Q: The target is the small subunit of a phage terminase from Bacillota, possibly just one domain of it, and the binder is a 94-residue minibinder.

Target sequence: MEIKEDLLDQLVRNGTTGKYYIDLVDKYMDFWDLENELIADIKKRGAIVEYNNGGGQKGQKKNDSIDQRIKVNAQMLKILDSLGIKPVGDDSGDDEDEL

Starting design: SLIEELSATLAELDALLEANKDEVDPPVIRWIKKAKKLAKKAAKGGKKKRRKLANKIVKNLKNAYRKYKAKGGKPEIKVKMAQGVIMALELANQ

Backbone model:
Amino acid sequence: MEIKEDLLDQLVRNGTTGKYYIDLVDKYMDFWDLENELIADIKKRGAIVEYNNGGGQKGQKKNDSIDQRIKVNAQMLKILDSLGIKPVGDDSGDDEDEL
Amino acid sequence: SLIEELSATLAELDALLEANKDEVDPPVIRWIKKAKKLAKKAAKGGKKKRRKLANKIVKNLKNAYRKYKAKGGKPEIKVKMAQGVIMALELANQ
């Protein structure tokens, strides 16, 4: 809820018009929830997951949540770009000493 | 339609503020009630009248939003006020 409040407040301060942007904020919140679930899975299982523990040989594969998290995060950044909102910390780095 | 969605949002805000009126400064309630009345007029008017009334709706909503959030306020009310501003601005630009 606080993230949603903050995003909408920034849209109001920026003079944003359009219900389209209200809907984008809702999509961002859905992706935010999904990213948190993926982060939790990665913390729980790690980057490499094992199977066939009882067969004498172990199969290993990359945790699928890692690639999915990267994709979700990329979409979240695209939504923030569409909203005209900079990430927390407001550090694009190019408004100041970019020499 | 946009005016119908805005009117529904304002009706929900009116109900939420009334349910919490002991914690809400009276001007906030009055600004939302005025915005609600203006939206009803805008629904009956032509394009130019809608734009003029929408600008008045924006002013009342921004006043309510600014005053309400200065005291912290409930998240769901702040969200609906912000959504109302965004919709009213769209209506004012049509």

How does this design sit on the target?

A: Every structure and outcome here is predicted by a model, and none is measured. The binder's fourth helix makes most of the interface. Its Pro75, Val79, Ala82, Gln83 and Val85 lie along the target from Met1 to Val12, a mostly helical stretch. Binder Ile86 nestles among target Leu11, Val12, Thr17, Gly18 and Ile22, while binder Leu89 and Glu90 meet the target loop around Thr17 to Lys19.

Polar contacts flank this patch. Binder Tyr65 and Lys69 engage target Asp9, binder Lys78 pairs with target Glu5, and the binder's own Glu5 pairs with target Lys19.

Q: Each mutant is compared with the best design so far, the parent. What does P75S+Q83E do to the starting design?

A: The pair is computed to be favorable, and this mutant becomes the parent. Early in the fourth helix, Pro75 rests against target Met1 and Glu5, whereas Ser75 hydrogen-bonds to target Glu2 and Glu5. Glu83 keeps the glutamine's contact with target Leu8 and Ile22 and adds a salt bridge to target Lys4, although it lies near the like charge of target Asp26. Both new side chains find polar partners, so either or both could explain the gain.

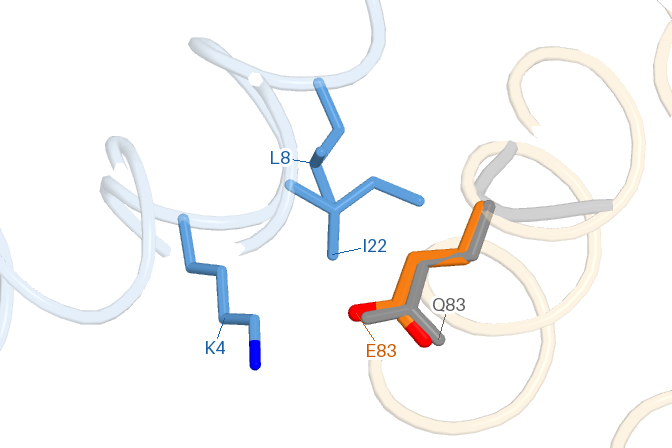
Q83E is shown with the old side chain in gray, the new one in orange, and target Lys4, Leu8 and Ile22 in blue. Here and below, any dashes link polar atoms that lie close in one sampled model; the text goes by what most predictions agree on, which may be fewer bonds.

Q: What about L89K+E90S, farther along that helix?

A: By the model, this mutant is about as likely to bind as the parent, which stays. Lys89 touches target Thr17, as the leucine does, and also reaches Gly15. Glu90 lies against target Gly18 and hydrogen-bonds to the backbone of Lys19, while the shorter Ser90 bonds to the backbone of Gly18. Binder Ile86 loses contact with target Thr17 and Gly18, so gains and losses at the loop may cancel.

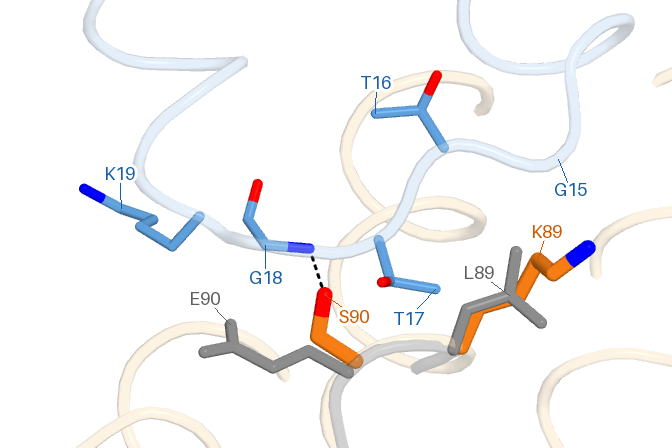
L89K+E90S is shown beside target residues Gly15 to Lys19.

Q: How does I86T+M87Y fare?

A: It is computed to be strongly unfavorable and is dropped. In the parent, Ile86 sits among target Leu11, Val12, Ile22 and the loop, and Met87 only grazes target Ile22. The model cannot place the mutant reliably, so there are no new contacts to read. A small, polar threonine may suit the hydrophobic site poorly, or the bulky tyrosine may not fit, but this mutant cannot separate the two.

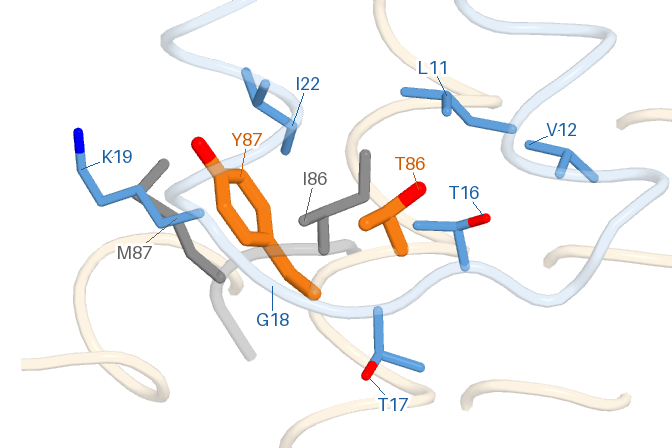
I86T+M87Y is shown with target Leu11, Val12, Thr16 to Lys19, and Ile22.

Q: And K78R+L89A?

A: The model makes this mutant less likely to bind, so the parent stands. Arg78 keeps the lysine's packing and salt bridge with target Glu5, and Ala89 touches target Thr17 as the leucine does. These contacts do not explain the decline, and neither substitution can be singled out.

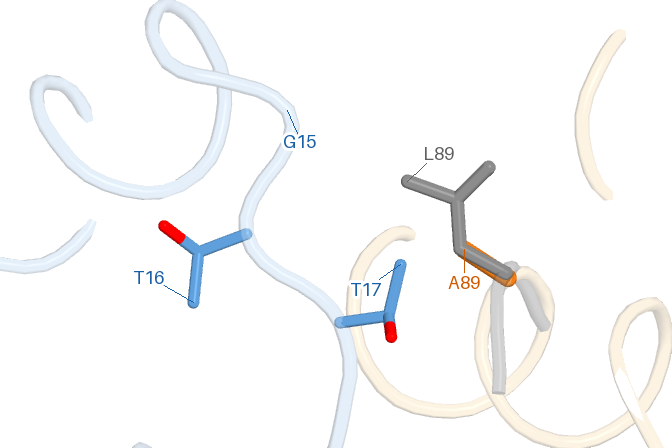
L89A is shown near target Gly15, Thr16 and Thr17.

Q: What happens with L89G alone?

A: This substitution is computed to be favorable, and it joins P75S+Q83E in the parent. Leu89 leans on target Thr17, which Gly89 hardly reaches, but other binder residues gain contacts. The backbone of Ile86 hydrogen-bonds to that of target Gly18, Met87 meets target Lys19, and Asn93 hydrogen-bonds to target Thr17.

Glycine usually costs helix stability, yet here having no side chain may let the helix settle against the loop. There is no evident rule that smaller is better, since the mutant with alanine here does worse, albeit in company with K78R.

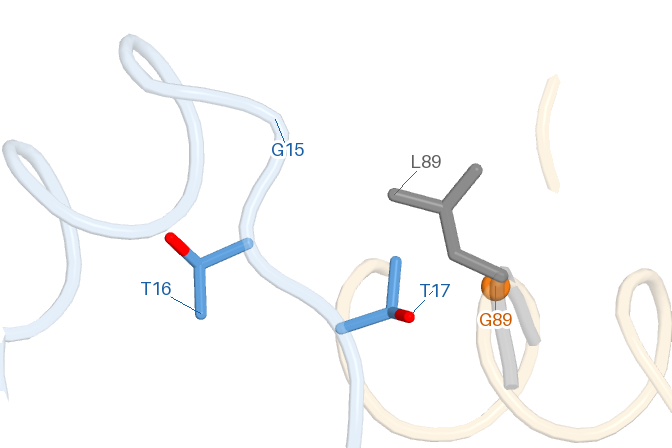
L89G is shown near target Gly15, Thr16 and Thr17.

Q: What does N55R do, in the third helix?

A: It is computed to be neutral and is not kept. Neither asparagine nor arginine makes lasting contact with the target from here. Binder Ser75 picks up packing and a hydrogen bond with target Glu2, to no apparent benefit.

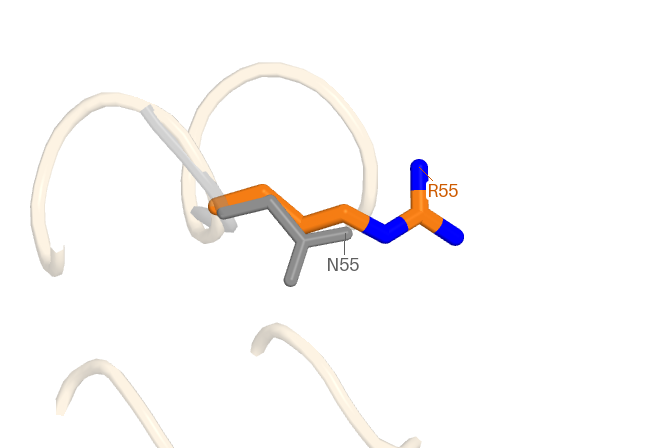
N55R is shown with no target residue close enough to draw.

Q: How about K78N?

A: The modelled likelihood of binding is about the same, and the parent keeps Lys78. Asn78 still lies against target Glu5, with a hydrogen bond replacing the salt bridge. Meanwhile binder Lys69 moves its salt bridge from target Asp9 to target Glu5, while still touching Asp9. That nearby lysine may be covering for the lost charge.

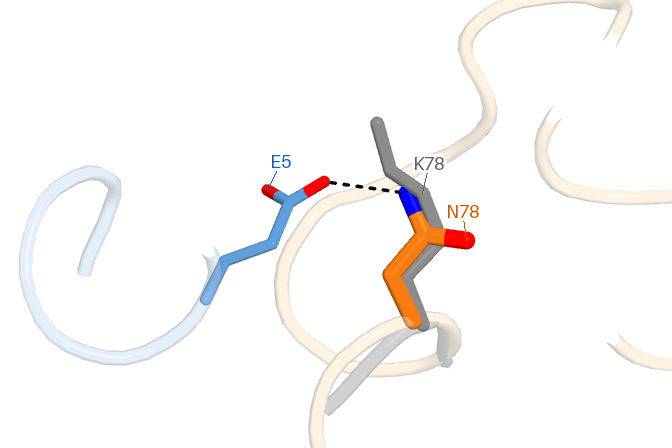
K78N is shown next to target Glu5.

Q: What is the outcome for V85Q?

A: It comes out neutral in the model, leaving the parent unchanged. Valine and glutamine both rest on target Val12, and binder Ser75 gains a contact with target Glu2. The methylene groups of glutamine can probably supply the modest nonpolar contact made here.

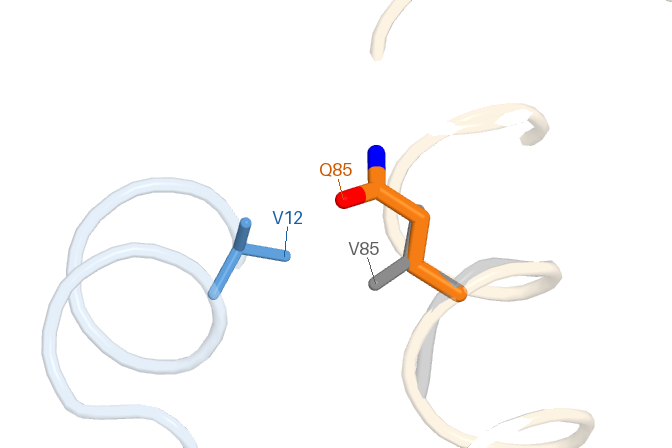
V85Q is shown against target Val12.

Q: And V85L+I86T?

A: This mutant is less likely to bind, by the model, and is set aside. Leu85 preserves the valine's contact with target Val12. Thr86 still meets target Thr17, Gly18 and Ile22 and keeps the backbone hydrogen bond, but it loses the isoleucine's contact with target Leu11 and Val12. Binder Ser75 gains a hydrogen bond to the backbone of target Met1.

Lost hydrophobic packing is a plausible cause, since both mutants carrying Thr86 do worse. Each has another substitution, however, so the threonine's share is uncertain.

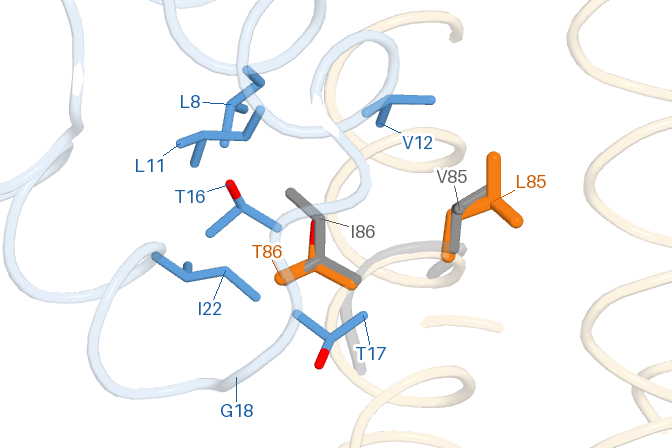
V85L+I86T is shown with target Leu8, Leu11, Val12, Thr16 to Gly18, and Ile22.

Q: What does I86L do at the same site?

A: The computed effect is neutral, so Ile86 stays. Leu86 gives up packing against target Val12, Thr17 and Gly18, but retains Leu11, Ile22 and the backbone hydrogen bond to Gly18. Leucine matches isoleucine in size and nonpolar character. Set beside threonine, it suggests that spanning target Leu11 and Ile22 matters more than pressing on the loop.

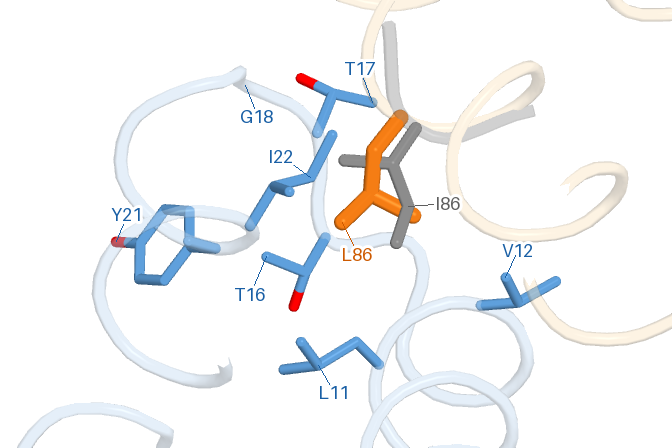
I86L is shown among target Leu11, Val12, Thr16 to Gly18, Tyr21 and Ile22.

Q: How does E90N compare with the parent?

A: It is computed to be unfavorable and is not carried forward. Like the glutamate, Asn90 lies against target Gly18 and hydrogen-bonds to the backbone of Lys19, so its own contacts offer no explanation. The backbone hydrogen bond between binder Ile86 and target Gly18 disappears, which may signal a poorer fit of helix to loop.

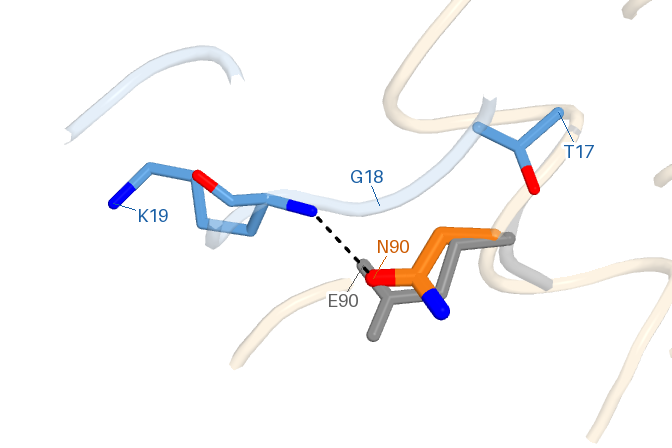
E90N is shown beside target Thr17, Gly18 and Lys19.

Q: What about E83L?

A: Binding becomes less likely, by the model, and Glu83 remains. Leu83 still contacts target Leu8 and Ile22 but cannot form the salt bridge to Lys4. Elsewhere, binder Ile86 loses its backbone bond to target Gly18, and target Lys19 touches binder Leu2 in place of Met87. The glutamate's pairing with target Lys4 seems to be worth more than any repulsion from target Asp26.

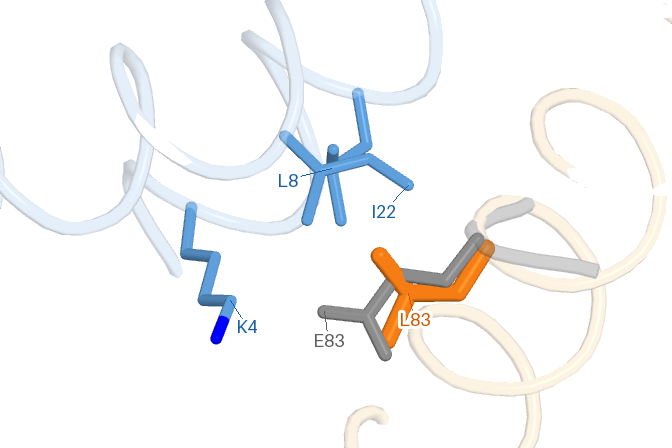
E83L is shown with target Lys4, Leu8 and Ile22.

Q: What comes of E5D, in the binder's first helix?

A: The model finds no real change, and the parent is retained. The shorter Asp5 keeps the salt bridge to target Lys19 but loses the glutamate's packing against it, and binder Met87 also parts from that lysine. Either acid appears able to serve here.

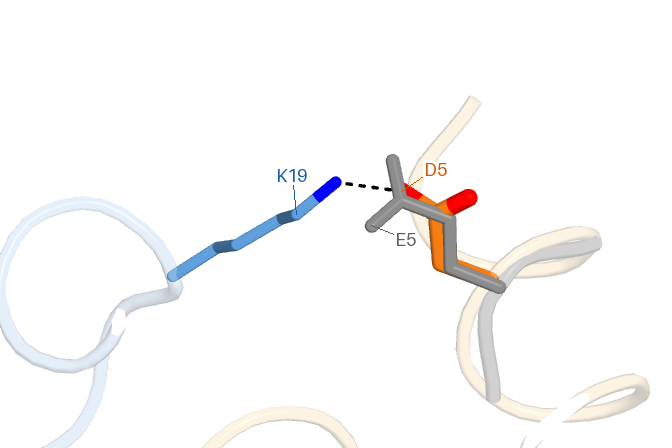
E5D in the binder is shown next to target Lys19.

Q: And E90Y+N93S?

A: Together they are computed to be neutral, and neither is kept. Tyr90 lies against target Thr17 and Gly18, without the glutamate's hydrogen bond to the backbone of Lys19. Ser93 lacks the asparagine's bond to target Thr17, and binder Met87 loses touch with target Lys19. The ring's packing may offset these losses, or those contacts may contribute little.

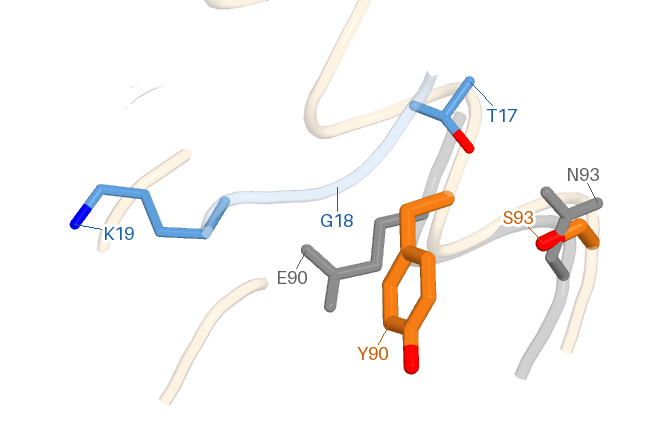
E90Y+N93S is shown beside target Thr17, Gly18 and Lys19.

Q: What does the combination N55R+I86L give?

A: It is about as likely to bind as the parent, by the model, so nothing is carried forward. Position 55 still has no stable contact with the target. Leu86 again keeps target Leu11, Ile22 and the backbone bond to Gly18, while shedding the isoleucine's other packing. The pair behaves as each substitution does alone.

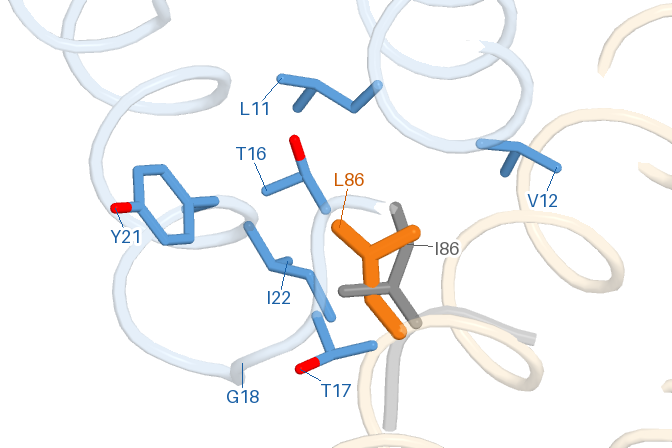
I86L is shown among target Leu11, Val12, Thr16 to Gly18, Tyr21 and Ile22.

Q: How does E90G fare?

A: This substitution is computed to be neutral, and the parent keeps Glu90. Gly90 only brushes target Thr17 and Gly18, and the hydrogen bond to the backbone of target Lys19 is gone. The glutamate side chain therefore looks dispensable, and loss of its charge alone is unlikely to explain the result for E90N.

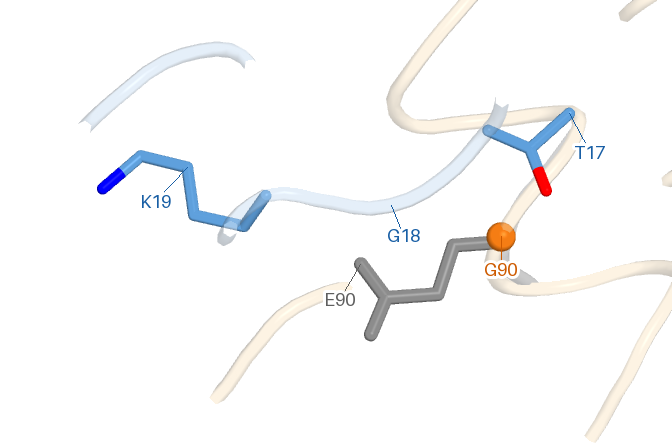
E90G is shown beside target Thr17, Gly18 and Lys19.

Q: Which design is best overall?

A: It is the one carrying P75S+Q83E+L89G. By the model, it is far more likely to bind than the starting design, and its interface is predicted with confidence.

Final sequence: SLIEELSATLAELDALLEANKDEVDPPVIRWIKKAKKLAKKAAKGGKKKRRKLANKIVKNLKNAYRKYKAKGGKSEIKVKMAEGVIMAGELANQ

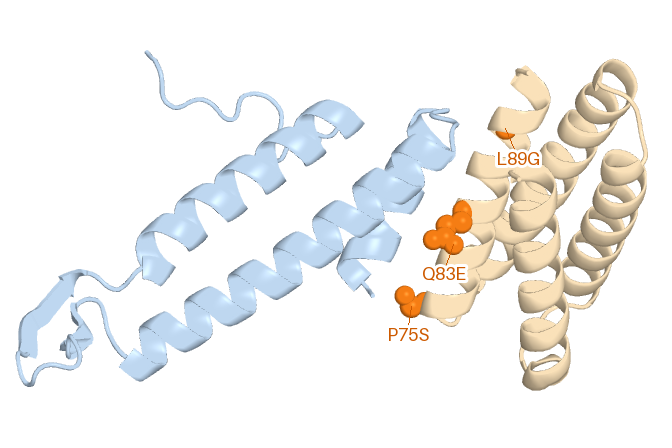
The whole final complex is shown with the target in pale blue, the binder in pale orange, and the side chains that differ from the start as orange spheres.

Q: What does this target want from a binder?

A: The predictions favor a helix laid across target Leu8, Leu11, Val12 and Ile22, with binder Val79 and Ala82 in the contact face and a large aliphatic residue, isoleucine or leucine, at position 86. They favor glutamate at binder position 83, where it can both pack and pair with target Lys4, and glycine at 89, facing the target loop. Serine at 75 belongs to the favored set, though its own contribution is not isolated.

The edges look more forgiving. The model accepts either acid at binder position 5, lysine or asparagine at 78, valine or glutamine at 85, and even glycine at 90. It disfavors leucine at 83 and asparagine at 90. It also disfavors K78R+L89A and both combinations that put threonine at 86, above all I86T+M87Y.